# Editing a nanobody against a bacterial DUF3173 domain-containing protein

The target is a bacterial DUF3173 domain-containing protein: MITISKNEIMIQTGYTHSIASRIIREAKQYMVNEGYNFYANKRLNRVPVEVVNQMLGIELKGSEYIGNIPPER

The starting nanobody, numbered sequentially along its chain, is: EVQLVESGGGLVQPGGSLTLSCAASGFTFSNYYMAWYRQAPGKKRELVAYINRNGDAFYMKSVKGRFTISRDNAKNSVYLQMNSLRAEDTAVYYCAASEDDDDFEYWGQGTLVTVSS

Co-folded model of the target and the binder:
Amino acid sequence: MITISKNEIMIQTGYTHSIASRIIREAKQYMVNEGYNFYANKRLNRVPVEVVNQMLGIELKGSEYIGNIPPER
Amino acid sequence: EVQLVESGGGLVQPGGSLTLSCAASGFTFSNYYMAWYRQAPGKKRELVAYINRNGDAFYMKSVKGRFTISRDNAKNSVYLQMNSLRAEDTAVYYCAASEDDDDFEYWGQGTLVTVSS
Repeated sequence: MITISKNEIMIQTGYTHSIASRIIREAKQYMVNEGYNFYANKRLNRVPVEVVNQMLGIELKGSEYIGNIPPER
Repeated sequence: EVQLVESGGGLVQPGGSLTLSCAASGFTFSNYYMAWYRQAPGKKRELVAYINRNGDAFYMKSVKGRFTISRDNAKNSVYLQMNSLRAEDTAVYYCAASEDDDDFEYWGQGTLVTVSS
């Protein structure tokens, strides 16, 4: 699963640090709500780029992979 | 002791090119995210180019297609190739490093790039 970081959001969009941090936080919450408790980790600085793109209605480029993480039930 | 040392800045005419270099020491270079920031007089420092640990590169909109960031892990170095330079590219350019891709904790002293006729 290709992921995106705060810095990758900021450089591609020109958004402020504050806005980019909020986007990361909201994307984590979305993943937790979908059953992926791995994203409840406050230290995690990357989220699926697909989720961010859906939230924003734009097409940002992600980079680093997070391996296969099955949903928790 | 961590050091980031930039070089390659100078005076260049519009449309010209420069290559900036940043030599790193004091940390495991291949584990770090690297970036170039710049700061023009009277302006906030801005993120210009960013390269992750795997060599994937990202650019601010105004420099995309003109600037290329690269890294050489064997030489502990990061580079910024700047082509088609414009007056608005005039700034002090800083090399920066981050271990966790959050805030950048290490900074160089900067190298001045002046684009003028």

All structures and binding effects described here come from computation, not from experiment.

## 1. D100G

D100G is predicted to weaken binding, so the starting design remains the current lead. Binder D100, in CDR3, hydrogen-bonds to target N45 through its backbone, whereas the variant cannot be placed reliably on the target. Glycine could in principle make the same bond, so the cost may come from a more flexible loop.

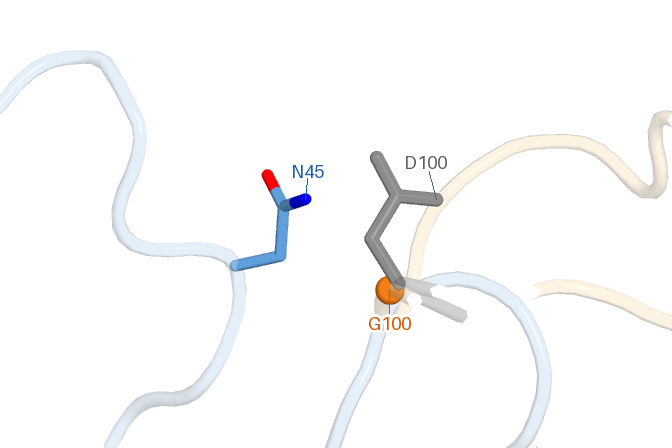
D100G beside target N45, with the old side chain in gray, the new residue in orange and the target in blue. Dashes in these pictures mark polar contacts in a single prediction; only those that persist from model to model count as bonds in the text.

## 2. N52D + D102F

The modelled interaction gets weaker with N52D + D102F. In the current lead, N52 in CDR2 hydrogen-bonds to target S63, while D102 in CDR3 forms a salt bridge with target K6 and a backbone hydrogen bond to target N7. Phenylalanine cannot pair with the lysine's charge, but the variant's binding geometry is uncertain and either edit could be responsible.

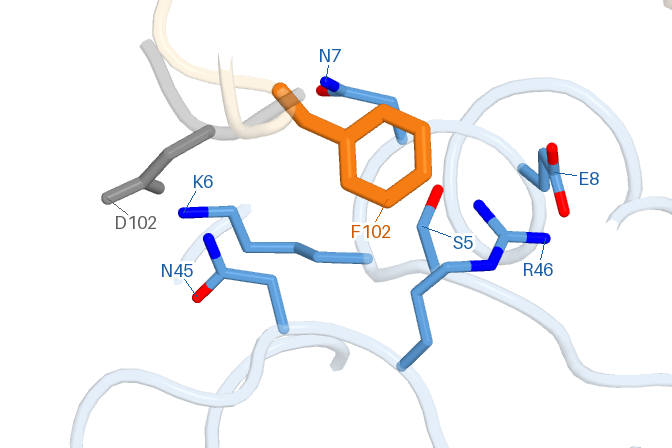
D102F, overlaid on the earlier design's pose, among target S5, K6, N7, E8, N45 and R46.

## 3. A57Q

A57Q leaves predicted binding about the same and is not kept. The CDR2 alanine only grazes target K61, and the glutamine makes a backbone hydrogen bond to it. Meanwhile, binder Y50 loses its hydrogen bond to target E8, and binder D101 its backbone bond to target N7. The gain and losses may roughly cancel.

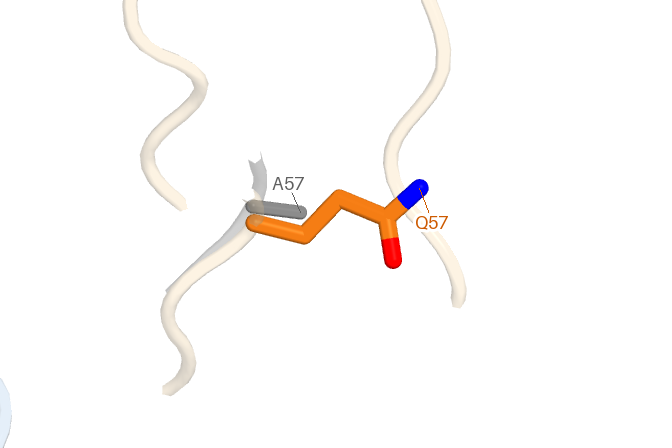
A57Q, with no target residue near enough to be drawn.

## 4. D56K + D102P

Together, D56K + D102P are predicted to weaken binding. Binder D56 in CDR2 originally rests against target S63, and binder D102 pairs with target K6. No dependable bound arrangement emerges for the variant. Proline removes both the negative charge and the backbone NH at 102, a plausible cost, though the charge reversal at 56 may also contribute.

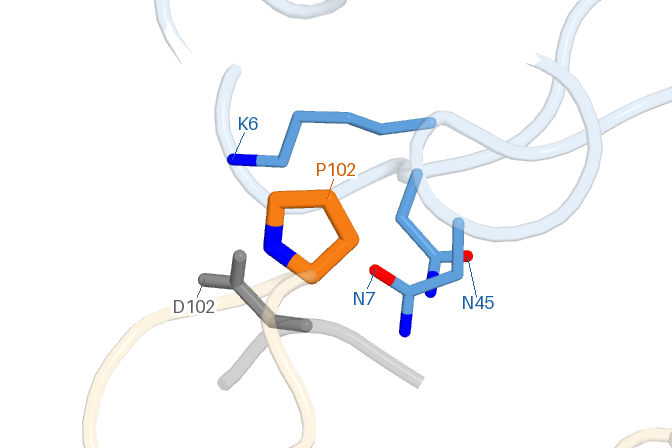
D102P near target K6, N7 and N45.

## 5. N52Y + D102Y

With N52Y + D102Y, the modelled interaction gets weaker. Bulky rings replace the small polar side chains that reach target S63 and K6, and where they would sit is unclear. Crowding in CDR2 and loss of the CDR3 salt bridge are both possible causes.

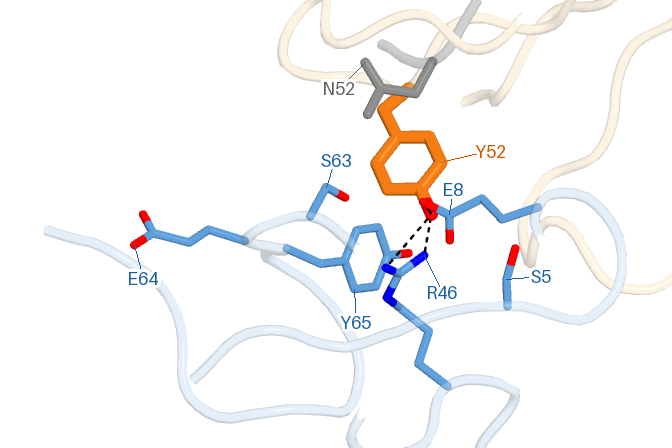
N52Y among target S5, E8, R46, S63, E64 and Y65.

## 6. Y33H + D103T

Y33H + D103T is predicted to strengthen binding greatly, and this variant becomes the current lead. In CDR1, Y33 lies against target E64 and hydrogen-bonds to it, while the smaller histidine only brushes target I66. In CDR3, D103 has marginal contact with target K6 and H17, and the threonine has no lasting partner.

The gains appear elsewhere: binder N52 and N54 settle against target I66, and N54 hydrogen-bonds to the backbone of target Y65. The binder also gives up the Y50 hydrogen bond to target E8, the R53 salt bridge to target E64 and F58 packing against target I11. CDR2 may be seated more favorably, but neither edit can be credited alone.

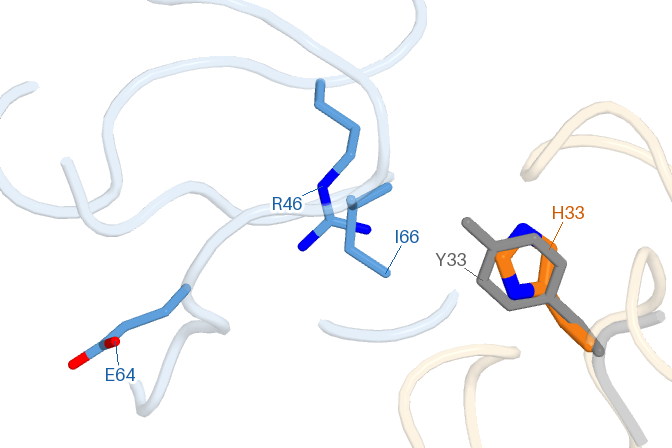
Y33H with target R46, E64 and I66.

## 7. Y50R

The modelled interaction gets much weaker with Y50R. The CDR2 tyrosine lies against target N7 and E8, and the arginine variant finds no convincing fit. Although a positive charge near E8 might look attractive, this site seems to suit the flat tyrosine better than a long, flexible side chain.

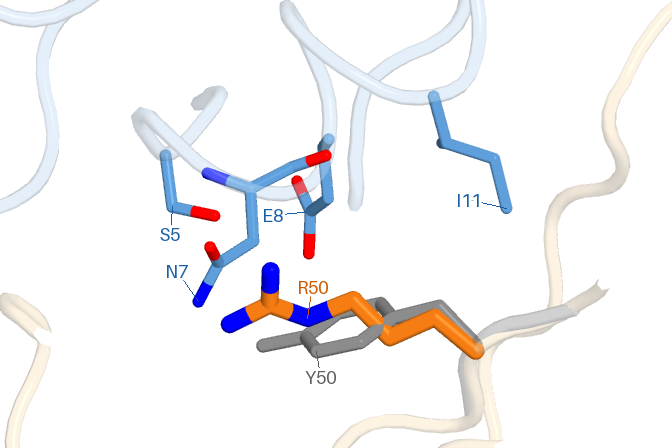
Y50R, overlaid on the earlier design's pose, beside target S5, N7, E8 and I11.

## 8. N52G + D56S

N52G + D56S is predicted to weaken binding sharply. In the current lead, N52 hydrogen-bonds to target E8 and S63 and leans on target I66, while binder D56 also hydrogen-bonds to S63. The variant's contacts cannot be assigned with confidence. Removing one side chain and shortening the other probably disrupts this polar network.

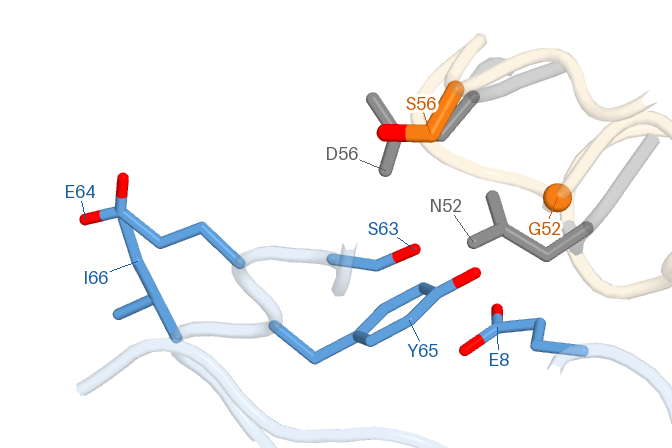
N52G + D56S with target E8, S63, E64, Y65 and I66.

## 9. R53Y + A57P

The CDR2 pair R53Y + A57P makes the modelled interaction weaker. Binder R53 only skims target I66 and G67, whereas the tyrosine hydrogen-bonds to the G67 backbone. The proline retains the backbone bond that A57 now makes to target K61. Binder F58 regains contact with target I11, but binder N54 loses its bond to target Y65. These exchanges do not clearly explain the decline.

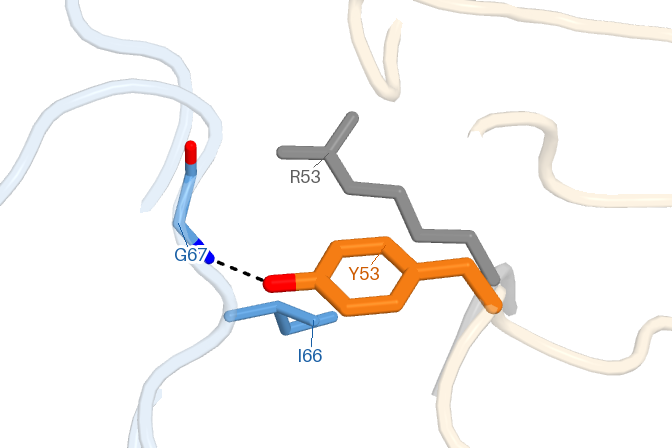
R53Y beside target I66 and G67.

## 10. H33Y + N52L

Predicted binding weakens greatly with H33Y + N52L. Tyrosine returns in place of a histidine that hardly reaches target I66, and the nanobody's placement becomes uncertain. Leucine resembles asparagine in size but cannot make its side-chain hydrogen bonds to target E8 and S63. That loss is a likely cost, although it cannot be separated from the reversion.

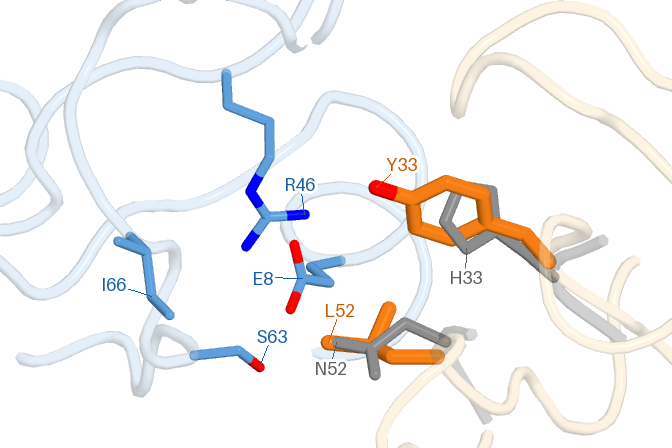
H33Y + N52L among target E8, R46, S63 and I66.

## 11. D102I

D102I is predicted to weaken binding substantially. The salt bridge to target K6 and backbone bond to target N7 give way to a backbone bond to K6 and packing against target N45. Binder D101 also gains hydrogen bonding to N7. Because this edit stands alone, it suggests that the charge pair is worth more than the contacts replacing it.

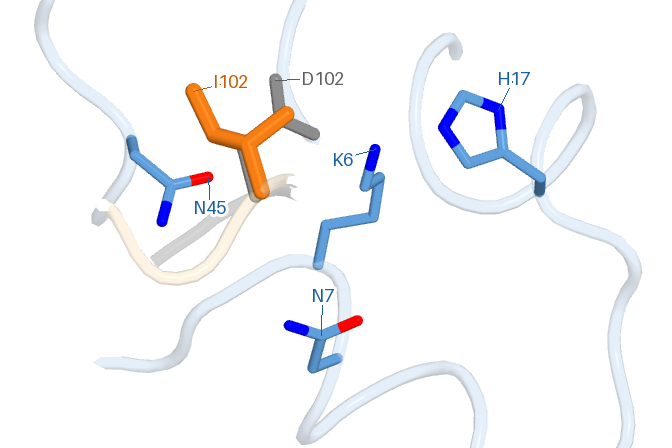
D102I with target K6, N7, H17 and N45.

## 12. Y50F + F104Y

With Y50F + F104Y, the modelled interaction gets far weaker. Binder Y50 rests on target N7 and E8, and F104 in CDR3 also meets N7. The edits merely remove a hydroxyl from one ring and add one to the other, yet no trustworthy complex results. Packing around N7 may be sensitive to where polar groups sit, though either edit could dominate.

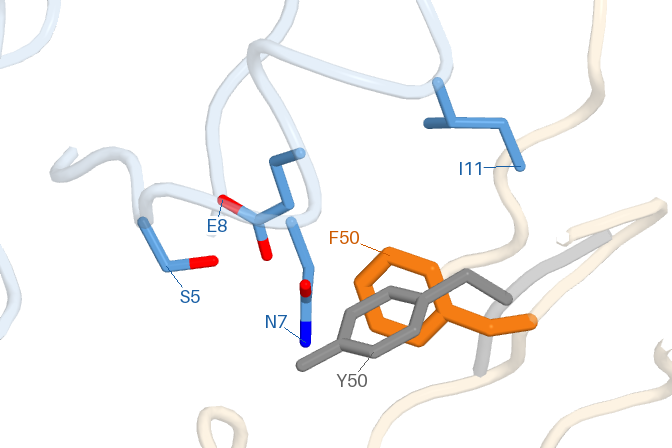
Y50F near target S5, N7, E8 and I11.

## 13. N54G

N54G is predicted to strengthen binding and joins Y33H + D103T in the current lead. The CDR2 asparagine hydrogen-bonds to the backbone of target Y65 and sits against target I66, while glycine keeps only a faint contact with I66. The contacts do not explain the gain. Glycine may let the loop turn with less strain.

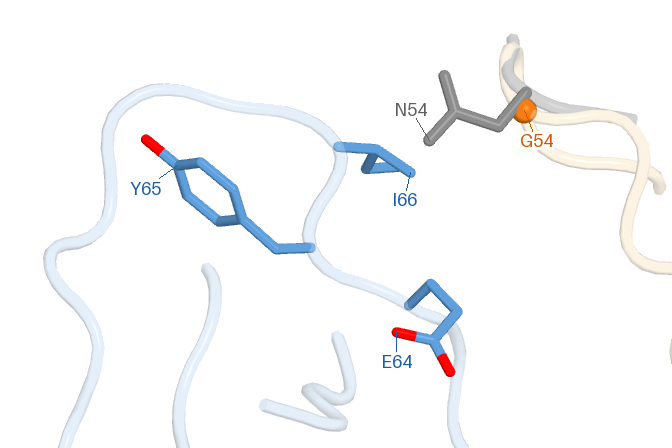
N54G beside target E64, Y65 and I66.

## 14. N31D + R53S

The modelled interaction gets weaker with N31D + R53S. Position 31 in CDR1 has no persistent target contact before or after, and binder position 53 trades a glancing contact with target I66 for one with Y65. In CDR3, D101 gains a hydrogen bond to target S5 but stops packing against target R46, and D102 loses its backbone bond to target N7. The cost may therefore be indirect.

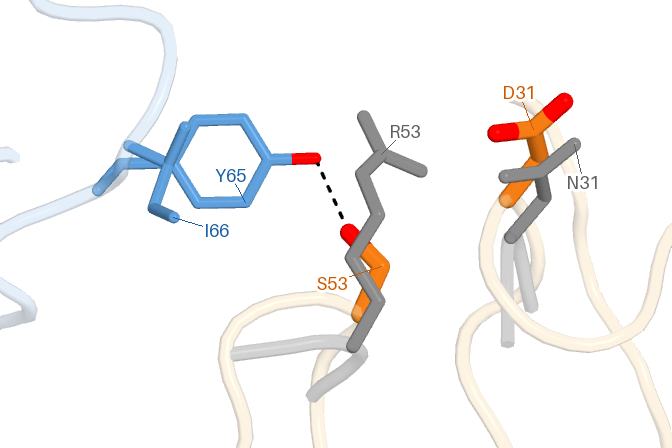
N31D + R53S with target Y65 and I66.

## 15. D102K

D102K is predicted to weaken binding severely. Like isoleucine, lysine makes a backbone bond to target K6 and lies against target N45, replacing the aspartate's salt bridge and its backbone bond to target N7. Binder D101 gains hydrogen bonds to target S5 and N7 but loses packing against target R46. The missing charge pair is again the likely cause, perhaps compounded by repulsion from K6.

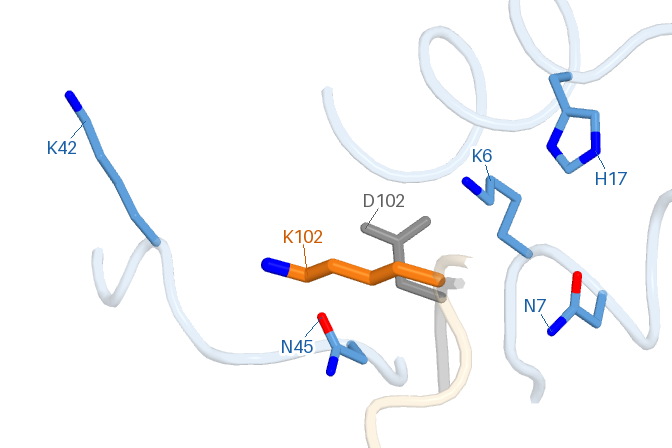
D102K among target K6, N7, H17, K42 and N45.

## 16. D100G + F104Y

D100G + F104Y makes the modelled interaction much weaker. Binder position 100 loses its backbone bond to target N45, and the ring at 104 goes from resting on target N7 to scarcely reaching it. Binder D101 gains a backbone bond to N7 and leaves the like charge of target E8, but its packing against target R46 disappears, as does that of binder N52 against target I66. Both edits may unsettle CDR3.

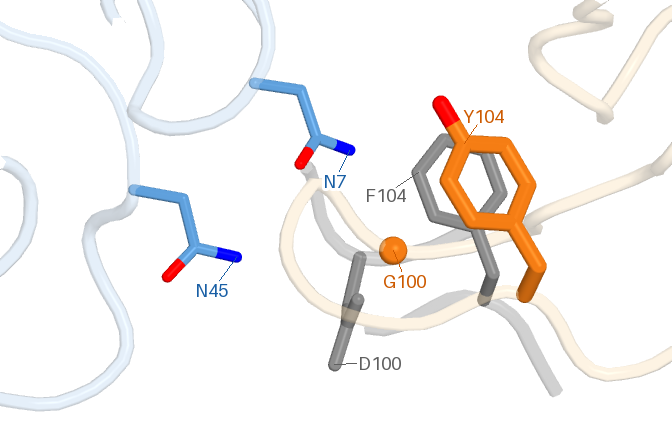
D100G + F104Y near target N7 and N45.

## What this target wants from a binder

The best design overall carries Y33H + N54G + D103T: EVQLVESGGGLVQPGGSLTLSCAASGFTFSNYHMAWYRQAPGKKRELVAYINRGGDAFYMKSVKGRFTISRDNAKNSVYLQMNSLRAEDTAVYYCAASEDDDTFEYWGQGTLVTVSS

It is predicted to bind far more strongly than the starting nanobody, with moderate confidence in the modelled interface.

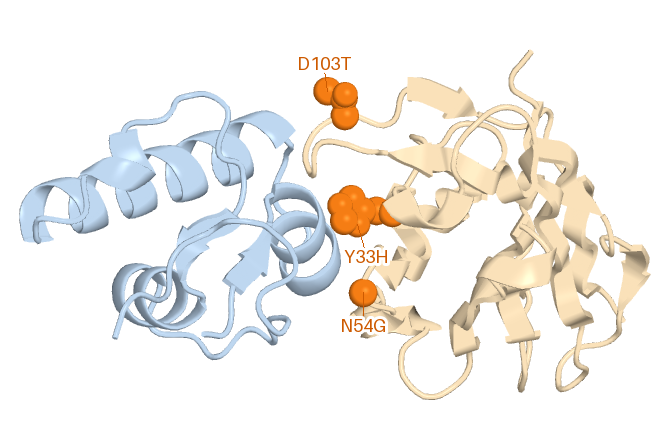
The whole final complex, with the target in pale blue, the binder in pale orange and the side chains changed from the start as orange spheres.

In CDR3, the predictions favor aspartates facing the target's positive charges: D102 with target K6, and D101 with target R46. The evidence is strongest at 102, where every variant carrying a replacement fares worse; position 101 is never edited. Binder D100 reaches target N45 through its backbone, and glycine is disfavored there.

They also favor the existing aromatic rings, binder Y50 against target N7 and E8, and F104 against N7. Binder F58 on target E8, Q12 and K61, and framework L47 on target I11, extend this surface but are untested.

In CDR2, the favored design keeps small polar side chains, with N52 bonding to target E8 and S63 and D56 to S63, while the backbone at 57 holds target K61. Glycine is preferred to asparagine at binder position 54, and H33 and T103 are supported as a pair.

The predictions argue against hydrophobic or positive residues at binder position 102 and arginine at 50. From paired edits only, they also discourage replacing N52 or D56 and altering the ring hydroxyls at 50 and 104. Extra hydrogen bonds nearby do not appear to make up for losing the salt bridge to target K6.